Mutations in an antibody Fv directed at a transcriptional regulator from the Terrabacteria group

The target is a transcriptional regulator from the Terrabacteria group, in a sequence that may cover only one domain; the binder is an antibody Fv with a heavy chain (HC) and a light chain (LC), each numbered sequentially.

Target sequence: MRMAQTRTRELGPAARPVAVAEDLDDASAPKASGRVELPRHIRWSGPPLTYDLSDRADRARVYEQVLREGTEDDVRFYVDADQLRELWDELVLPPAVRRAWADWLGRHRREM

Starting binder, the first incumbent: VH: EVQLQESGPSLVKPSQTLSLTCSVTGDSIAKSAWSWIRKFPGNKLEYMGYILPSGYTAYHPSLKSRISITRDTSKNQYYLQLNSVTTEDTATYYCARSFAGYWGQGTSVTVSS VL: DIVLTQSPATLSVTPGDSVSLSCRASQSVVLFLHWYQQKSHESPRLLIKYVSESLSGIPSRFSGSGSGTDFTLSINSVETEDFGMYFCQQNVEPPYTFGGGTKLEIK

The predicted pose of the binder on its target:
Amino acid sequence: MRMAQTRTRELGPAARPVAVAEDLDDASAPKASGRVELPRHIRWSGPPLTYDLSDRADRARVYEQVLREGTEDDVRFYVDADQLRELWDELVLPPAVRRAWADWLGRHRREM
Amino acid sequence: EVQLQESGPSLVKPSQTLSLTCSVTGDSIAKSAWSWIRKFPGNKLEYMGYILPSGYTAYHPSLKSRISITRDTSKNQYYLQLNSVTTEDTATYYCARSFAGYWGQGTSVTVSS
Amino acid sequence: DIVLTQSPATLSVTPGDSVSLSCRASQSVVLFLHWYQQKSHESPRLLIKYVSESLSGIPSRFSGSGSGTDFTLSINSVETEDFGMYFCQQNVEPPYTFGGGTKLEIK
């Protein structure tokens, strides 16, 4: 019998690289909108949930999971840079993830 | 406009539990992050912790063993419980919506025999 | 935890003076540094968010600058209503922390 593979996310400075999409502010890429259900590799435990991206609370929960668990392509699809800044104080992120994205926002600041 | 108002006892004895209520008007408590902040004698501020729309809570490490933040969305209120208080917990306690500049008036709590 | 160190602890000035208040972080907070004012018998008020963004209704004599670990709140031509406590605060990572404050008082 084949053993089931379970991806376990380790939180720590050396656990794994943070997926930072350096081109996140490229307006040419399609973005998720409306009601979404996250892929299993992002939401790998618990029941399936549908999120409404027009709802601030749902958008924050989607961003948390995508930034923590997603690939660079997932980040490009689900995360809007302006909304990330607007939600910043409501996001629960591992320290390394939060640091990496704080740095990205600092390098890509459009307003002073 | 969002308004926050703290309520609870002004005097608590050492070893007891401090319980405070924040009543919110002008915003749905279910949709934002809500925090407790305290100011000690001597003007030191401490960000005690917060509760998110999901119900997730995060606490200052020095308080983690004795703090609890909860909410009742039907009453549009959220709560602070701080167990096993000492005189070091004497402070003015504020409820606040994260960084939006919405703070309650504060409530002074003295821990004394 | 990220420690924010404010200096000076007390700044005694005459109305009309221009002053600078310092906030230094123990590690980079990038641009996630905010300034609050607290006058006697009042709740704290957010003056400036994200280093330099003034809130609506904040007098133009208040400005912020800095990045990384070193930040400054500047007040051009202090007015009598400006006396009170000033705090910096970071939200780059939990636990969010405040500086120890600078008291701005009349000379």

All structures and binding outcomes reported here are computational estimates derived from predicted interfaces; none has been measured.

1. The first candidate carries HC K31D and LC V30S/V92Q. In the starting design, HC K31 in CDR-H1 forms a salt bridge with target D55, LC V30 in CDR-L1 packs against target A102, and LC V92 in CDR-L3 makes a backbone hydrogen bond to target R98. The combined variant is predicted to behave as a severely compromised binder, and the incumbent stands. The model offers no reliable placement for the complex, so no new contacts can be read. K31D reverses the charge facing D55, which may contribute, but the three mutations cannot be separated.

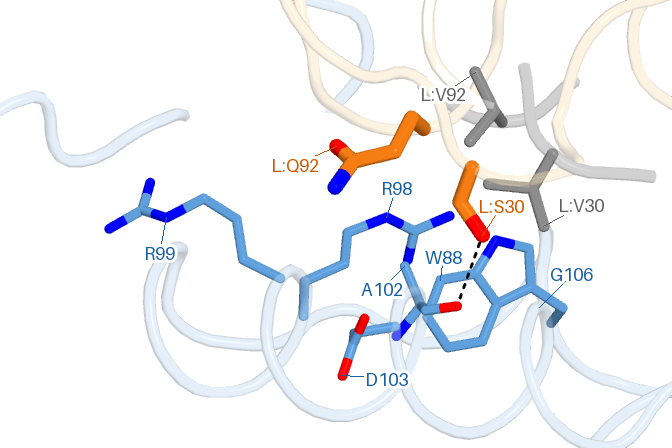
Close-up of LC V92Q and V30S, with the old side chains in gray, the new ones in orange and target residues W88, R98, R99, A102, D103 and G106 in blue. Throughout, dashed lines are the polar contacts of just the one model drawn; the text follows the consensus of the predictions, so the two can differ.

2. The next candidate is HC F99S, in CDR-H3. F99 packs against target D89 and makes a backbone hydrogen bond to it. For the binder in complex with the target, the F99S variant is predicted to be an affinity-enhancing change, and it becomes the incumbent. S99 makes only slight contact with D89, so the gain does not come from a visibly richer interface. A plausible reading is that a large, nonpolar aromatic ring is poorly matched to an acidic residue, and that a small polar side chain is easier to accommodate.

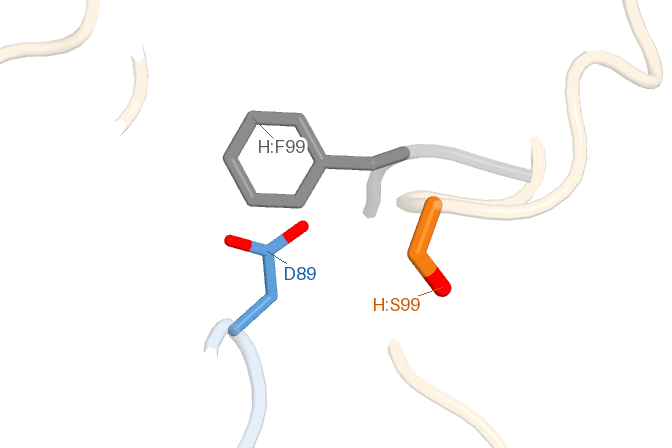
Close-up of HC F99S beside target residue D89.

3. This candidate changes four light-chain positions, S28T/F32K/E53S/Y96T. S28 makes a backbone hydrogen bond to target R99. F32, also in CDR-L1, packs among target W88, A102 and L105. E53 in CDR-L2 forms a salt bridge with target R110, although target E111 lies close by with the same charge. Y96 in CDR-L3 hydrogen-bonds to target D89 and R98 and packs against D89. The model suggests that S28T/F32K/E53S/Y96T leaves affinity for the target far lower than before, and the incumbent is kept. Again the complex has no trustworthy pose. F32K would place a positive charge in largely nonpolar surroundings, a likely penalty, but its share of the loss is unknown.

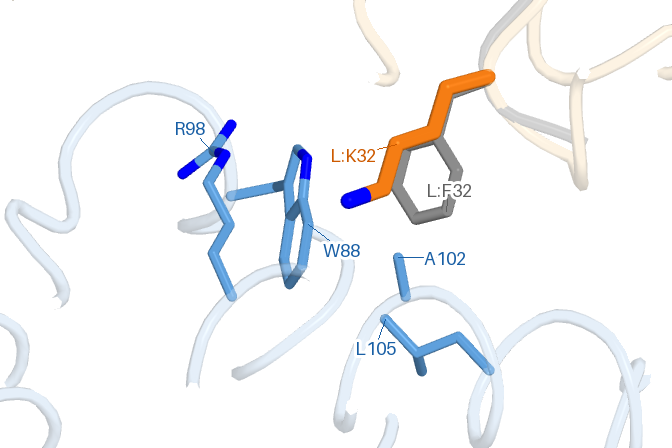
Close-up of LC F32K, laid onto the earlier design's pose, with target residues W88, R98, A102 and L105.

4. The fourth candidate combines HC Y50S/S54N/S98G with LC S52D. HC Y50 and HC S98 each touch target D89 only lightly, HC S54 does the same with target R61, and LC S52 has no lasting contact. The combination is predicted to behave as a binder equivalent to the running best, and is not carried forward. HC N54 now packs against R61, HC S99 hydrogen-bonds to D89, and LC D52 forms a salt bridge with target R109, as its negative charge would allow. HC S50 touches nothing consistently, and G98 still only grazes D89. The added contacts bring no predicted net benefit, and the model does not show why.

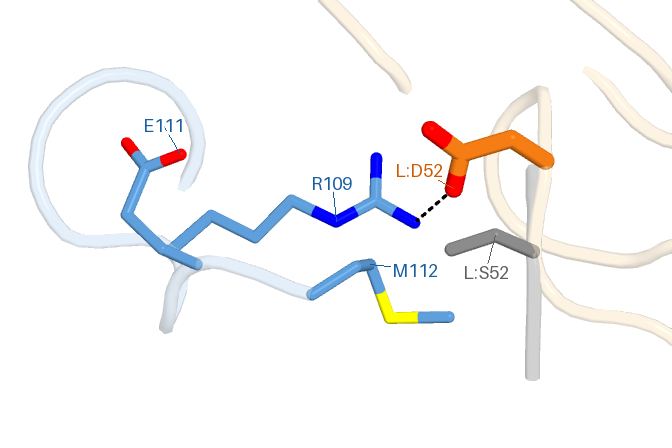
Close-up of LC S52D with target residues R109, E111 and M112.

5. The candidate here is HC P53A, in CDR-H2, where P53 packs against target E90. For the binder in complex with the target, the P53A variant is predicted to be an affinity-enhancing change, and it is the new incumbent. A53 packs against target A57 and makes a backbone hydrogen bond to E90. Nearby, HC A33 gains a backbone hydrogen bond to E90, and HC S99 gains a hydrogen bond to D89. Alanine is smaller and less rigid than proline, which may let the loop settle closer to the target.

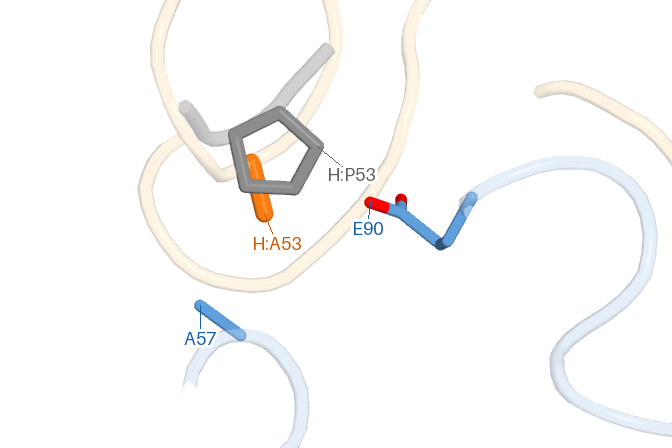
Close-up of HC P53A with target residues A57 and E90.

6. HC S54T follows, at the neighboring position in CDR-H2, where S54 only brushes target R61. The model suggests that S54T leaves affinity for the target about where it was, so the incumbent is unchanged. T54 packs against target A57 and R61 and makes a backbone hydrogen bond to E90. Threonine's extra methyl group plausibly supplies the added packing, yet these contacts do not translate into a predicted gain.

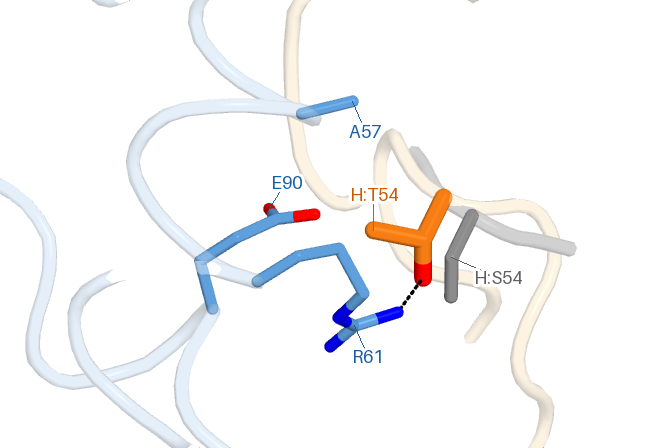
Close-up of HC S54T with target residues A57, R61 and E90.

7. HC S98V returns to CDR-H3, where S98 lightly touches target D89. The variant is predicted to behave as a binder equivalent to the running best, and the incumbent remains. V98 itself has no stable contact. Elsewhere, HC S54 packs against R61 and LC V92 against R99, while HC S99 loses its hydrogen bond to D89 and LC S52 loses one to R109. These gains and losses may roughly cancel.

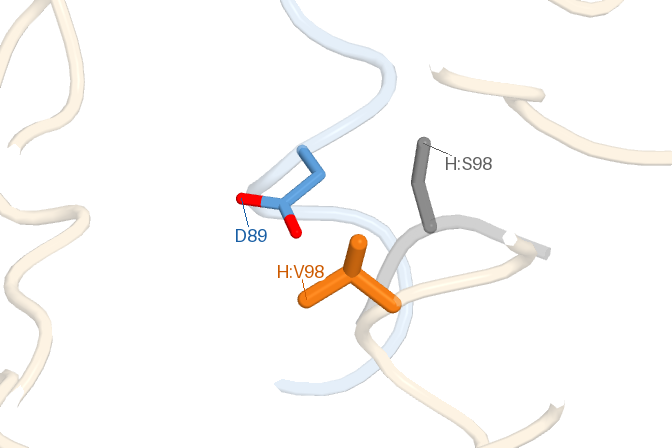
Close-up of HC S98V with target residue D89.

8. This candidate joins HC S32G to LC V30I/Y50G/N91S. HC S32 in CDR-H1 lightly touches target R56 and E90. LC V30 packs against A102, and the LC Y50 side chain hydrogen-bonds to the backbone of target R85. LC N91 makes backbone hydrogen bonds to W88 and R98, plus a hydrogen bond to D89. For the binder in complex with the target, the combined variant is predicted to be a strongly affinity-reducing change, and it is set aside. LC I30 packs against A102 and D103, while HC G32 and LC G50 make backbone hydrogen bonds to E90 and R109 respectively. LC S91, however, only grazes R98, and HC A33 and A53 both lose their hydrogen bonds to E90. HC K31 exchanges its backbone hydrogen bond to R56 for packing. The loss of polar contacts fits the result, but no single mutation can be blamed.

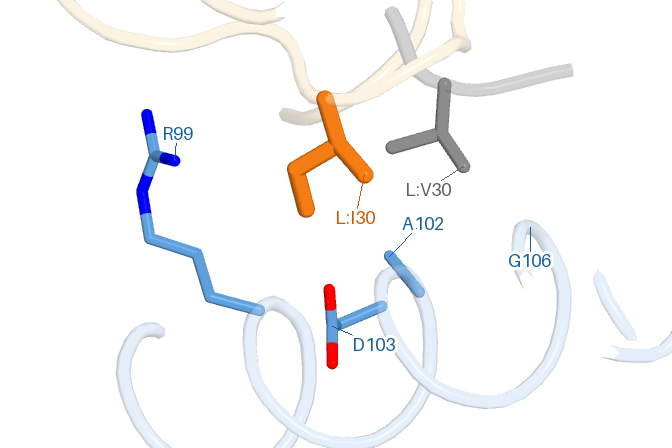
Close-up of LC V30I with target residues R99, A102, D103 and G106.

9. LC S52H alters CDR-L2, where S52 hydrogen-bonds to target R109. The model suggests that S52H leaves affinity for the target about where it was, and the incumbent is retained. H52 makes no consistent contact, which implies that the serine's hydrogen bond contributes little to the predicted affinity.

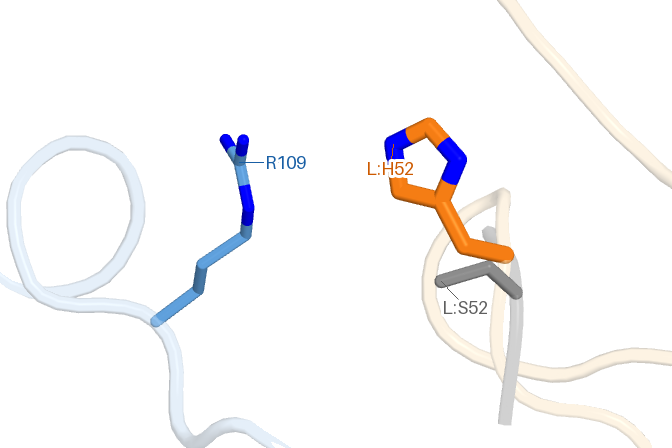
Close-up of LC S52H with target residue R109.

10. LC Y96L tests one CDR-L3 position alone. Y96 hydrogen-bonds to target D89 and R98 and packs against D89. The variant is predicted to behave as a severely compromised binder, and is rejected. L96 has no steady contact, and a new salt bridge between LC E53 and R109 does not compensate. Leucine is nonpolar and cannot replace the tyrosine's side-chain hydrogen bonds, the likeliest cause of the loss.

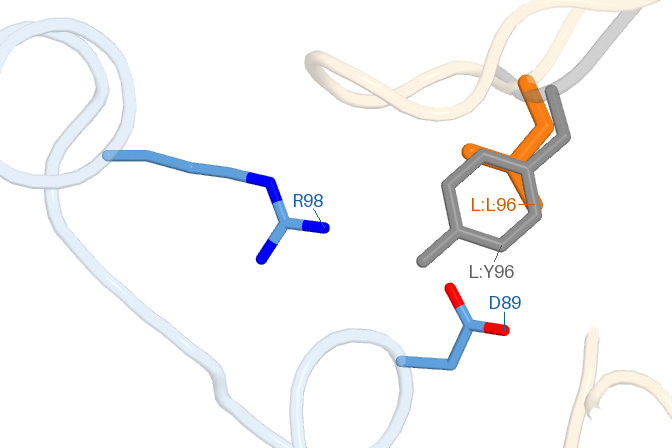
Close-up of LC Y96L with target residues D89 and R98.

11. HC S99T revisits CDR-H3, where S99 in the incumbent makes both a backbone and a side-chain hydrogen bond to target D89. For the binder in complex with the target, the S99T variant is predicted to be an affinity-neutral change, and it is not adopted. T99 still hydrogen-bonds to D89, and LC E53 gains a salt bridge with R109. Both residues carry a hydroxyl group, which probably explains why they are interchangeable.

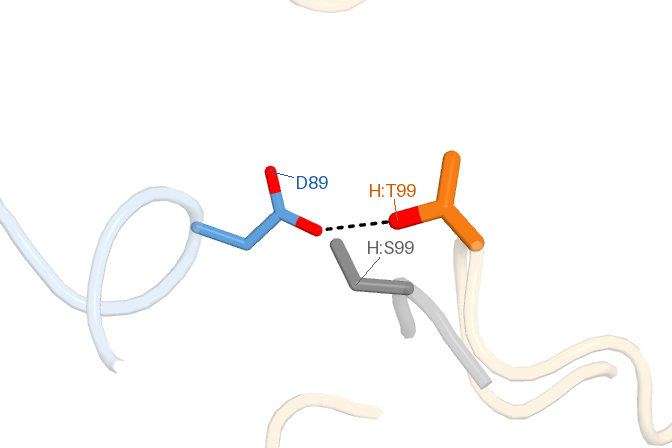
Close-up of HC S99T with target residue D89.

12. LC S52G removes the side chain that hydrogen-bonds to target R109. The model suggests that S52G leaves affinity for the target about where it was, and the incumbent stays. G52 only skims R109 and M112. As with S52H, losing the hydrogen bond carries no clear predicted cost.

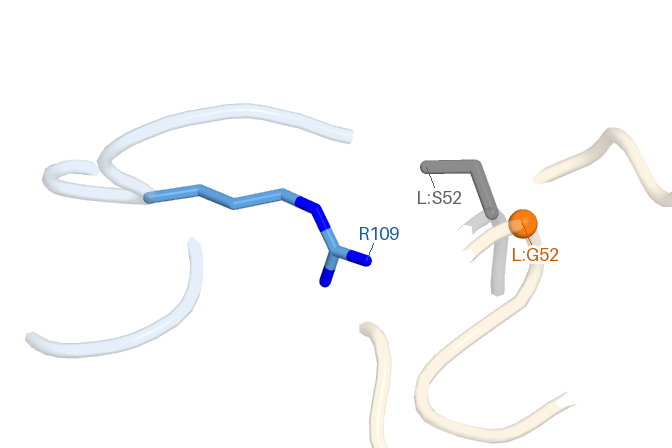
Close-up of LC S52G with target residue R109.

13. The next candidate unites HC K31S/S32R/S54T with LC L31I. HC K31 makes a backbone hydrogen bond to target R56; HC S32 lightly touches R56 and E90; HC S54 grazes R61; LC L31 packs against G106 and R109. The combination is predicted to behave as an improved binder and becomes the incumbent. HC S31 keeps the backbone hydrogen bond, T54 packs against A57 and R61, LC I31 preserves its predecessor's packing, and LC V92 now packs against R99. HC R32 forms a salt bridge with target E86, though it also sits near the like-charged R56. That salt bridge is a plausible source of the gain, since S54T alone was neutral, but the mutations were not isolated.

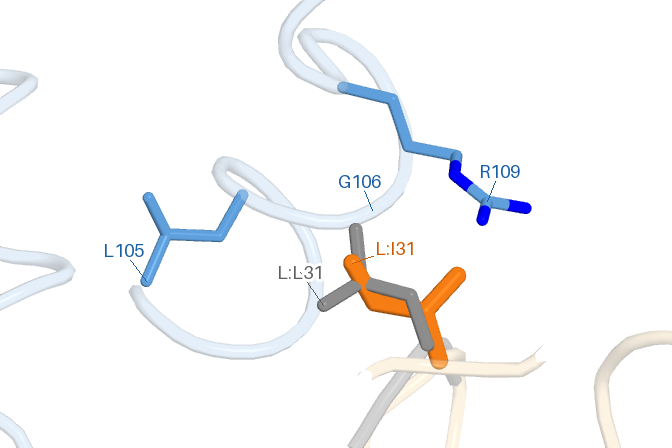
Close-up of LC L31I with target residues L105, G106 and R109.

14. LC N91S is now tried alone. N91 makes backbone hydrogen bonds to target W88 and R98 and a further hydrogen bond to D89. For the binder in complex with the target, the N91S variant is predicted to be an affinity-reducing change, and the incumbent is kept. S91 maintains both backbone hydrogen bonds but not the one to D89. Serine's shorter side chain may simply fail to reach it.

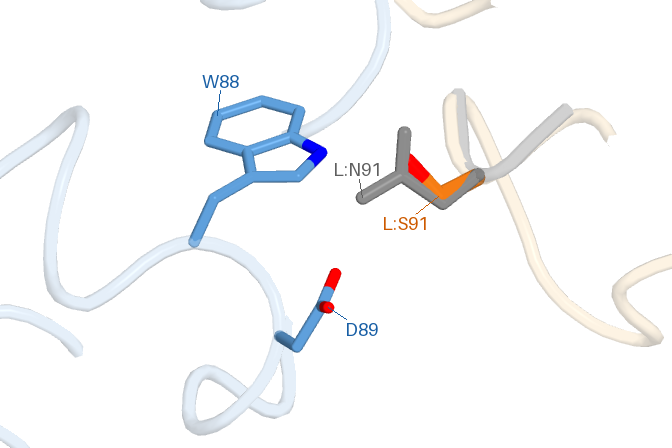
Close-up of LC N91S with target residues W88 and D89.

15. The last candidate combines HC A33G/S98V with LC L55V. HC A33 makes a backbone hydrogen bond to target E90, HC S98 lightly touches D89, and LC L55 has no lasting contact. The model suggests that A33G/S98V/L55V leaves affinity for the target higher than before, and the variant replaces the incumbent. G33 keeps the hydrogen bond to E90, V98 packs against D89, and V55 still touches nothing. S98V was neutral alone in an earlier background, so the contacts do not settle which mutation matters.

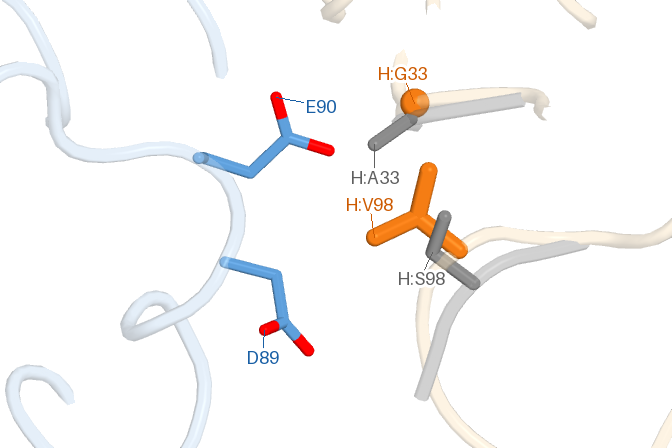
Close-up of HC A33G and S98V with target residues D89 and E90.

This last candidate is the overall best, and its predicted affinity is far higher than that of the starting design.

Final binder: VH: EVQLQESGPSLVKPSQTLSLTCSVTGDSIASRGWSWIRKFPGNKLEYMGYILATGYTAYHPSLKSRISITRDTSKNQYYLQLNSVTTEDTATYYCARVSAGYWGQGTSVTVSS VL: DIVLTQSPATLSVTPGDSVSLSCRASQSVVIFLHWYQQKSHESPRLLIKYVSESVSGIPSRFSGSGSGTDFTLSINSVETEDFGMYFCQQNVEPPYTFGGGTKLEIK

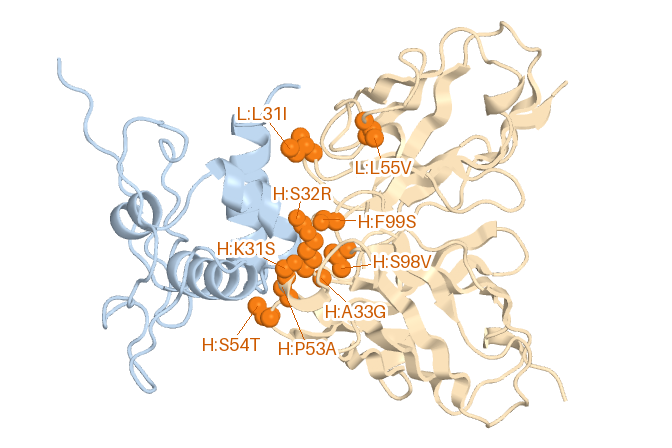
The whole final complex, with the target in pale blue, the binder in pale orange and the side chains that differ from the start shown as orange spheres.

What this target wants from a binder

The predictions favor a light chain that keeps its polar anchors in CDR-L3. Y96 and N91 are the clearest cases, because each was changed alone: Y96 needs a side chain that can hydrogen-bond to D89 and R98, and N91 one that can reach D89. E93, never varied, suits R99 through its opposite charge. In CDR-L1, F32 and V30 occupy a largely nonpolar patch around W88, A102 and L105; keeping them nonpolar seems prudent, although their replacements were tested only in groups. Position 31 accepts isoleucine within an improved combination.

On the heavy chain, the predictions favor a small hydroxyl residue over phenylalanine at position 99, and alanine over proline at position 53. Arginine at position 32 can pair with E86, but its benefit is inferred from a combination. Position 31 works as serine in that same combination, whereas aspartate there appeared only in a failed group.

HC 54 and LC 52 look tolerant, and new contacts there should not be mistaken for gains. HC 98 is neutral as valine alone, though valine belongs to the best design. The main things to avoid are stripping polar side chains from LC 91 and 96 and, more tentatively, putting charge into the nonpolar patch around LC 32.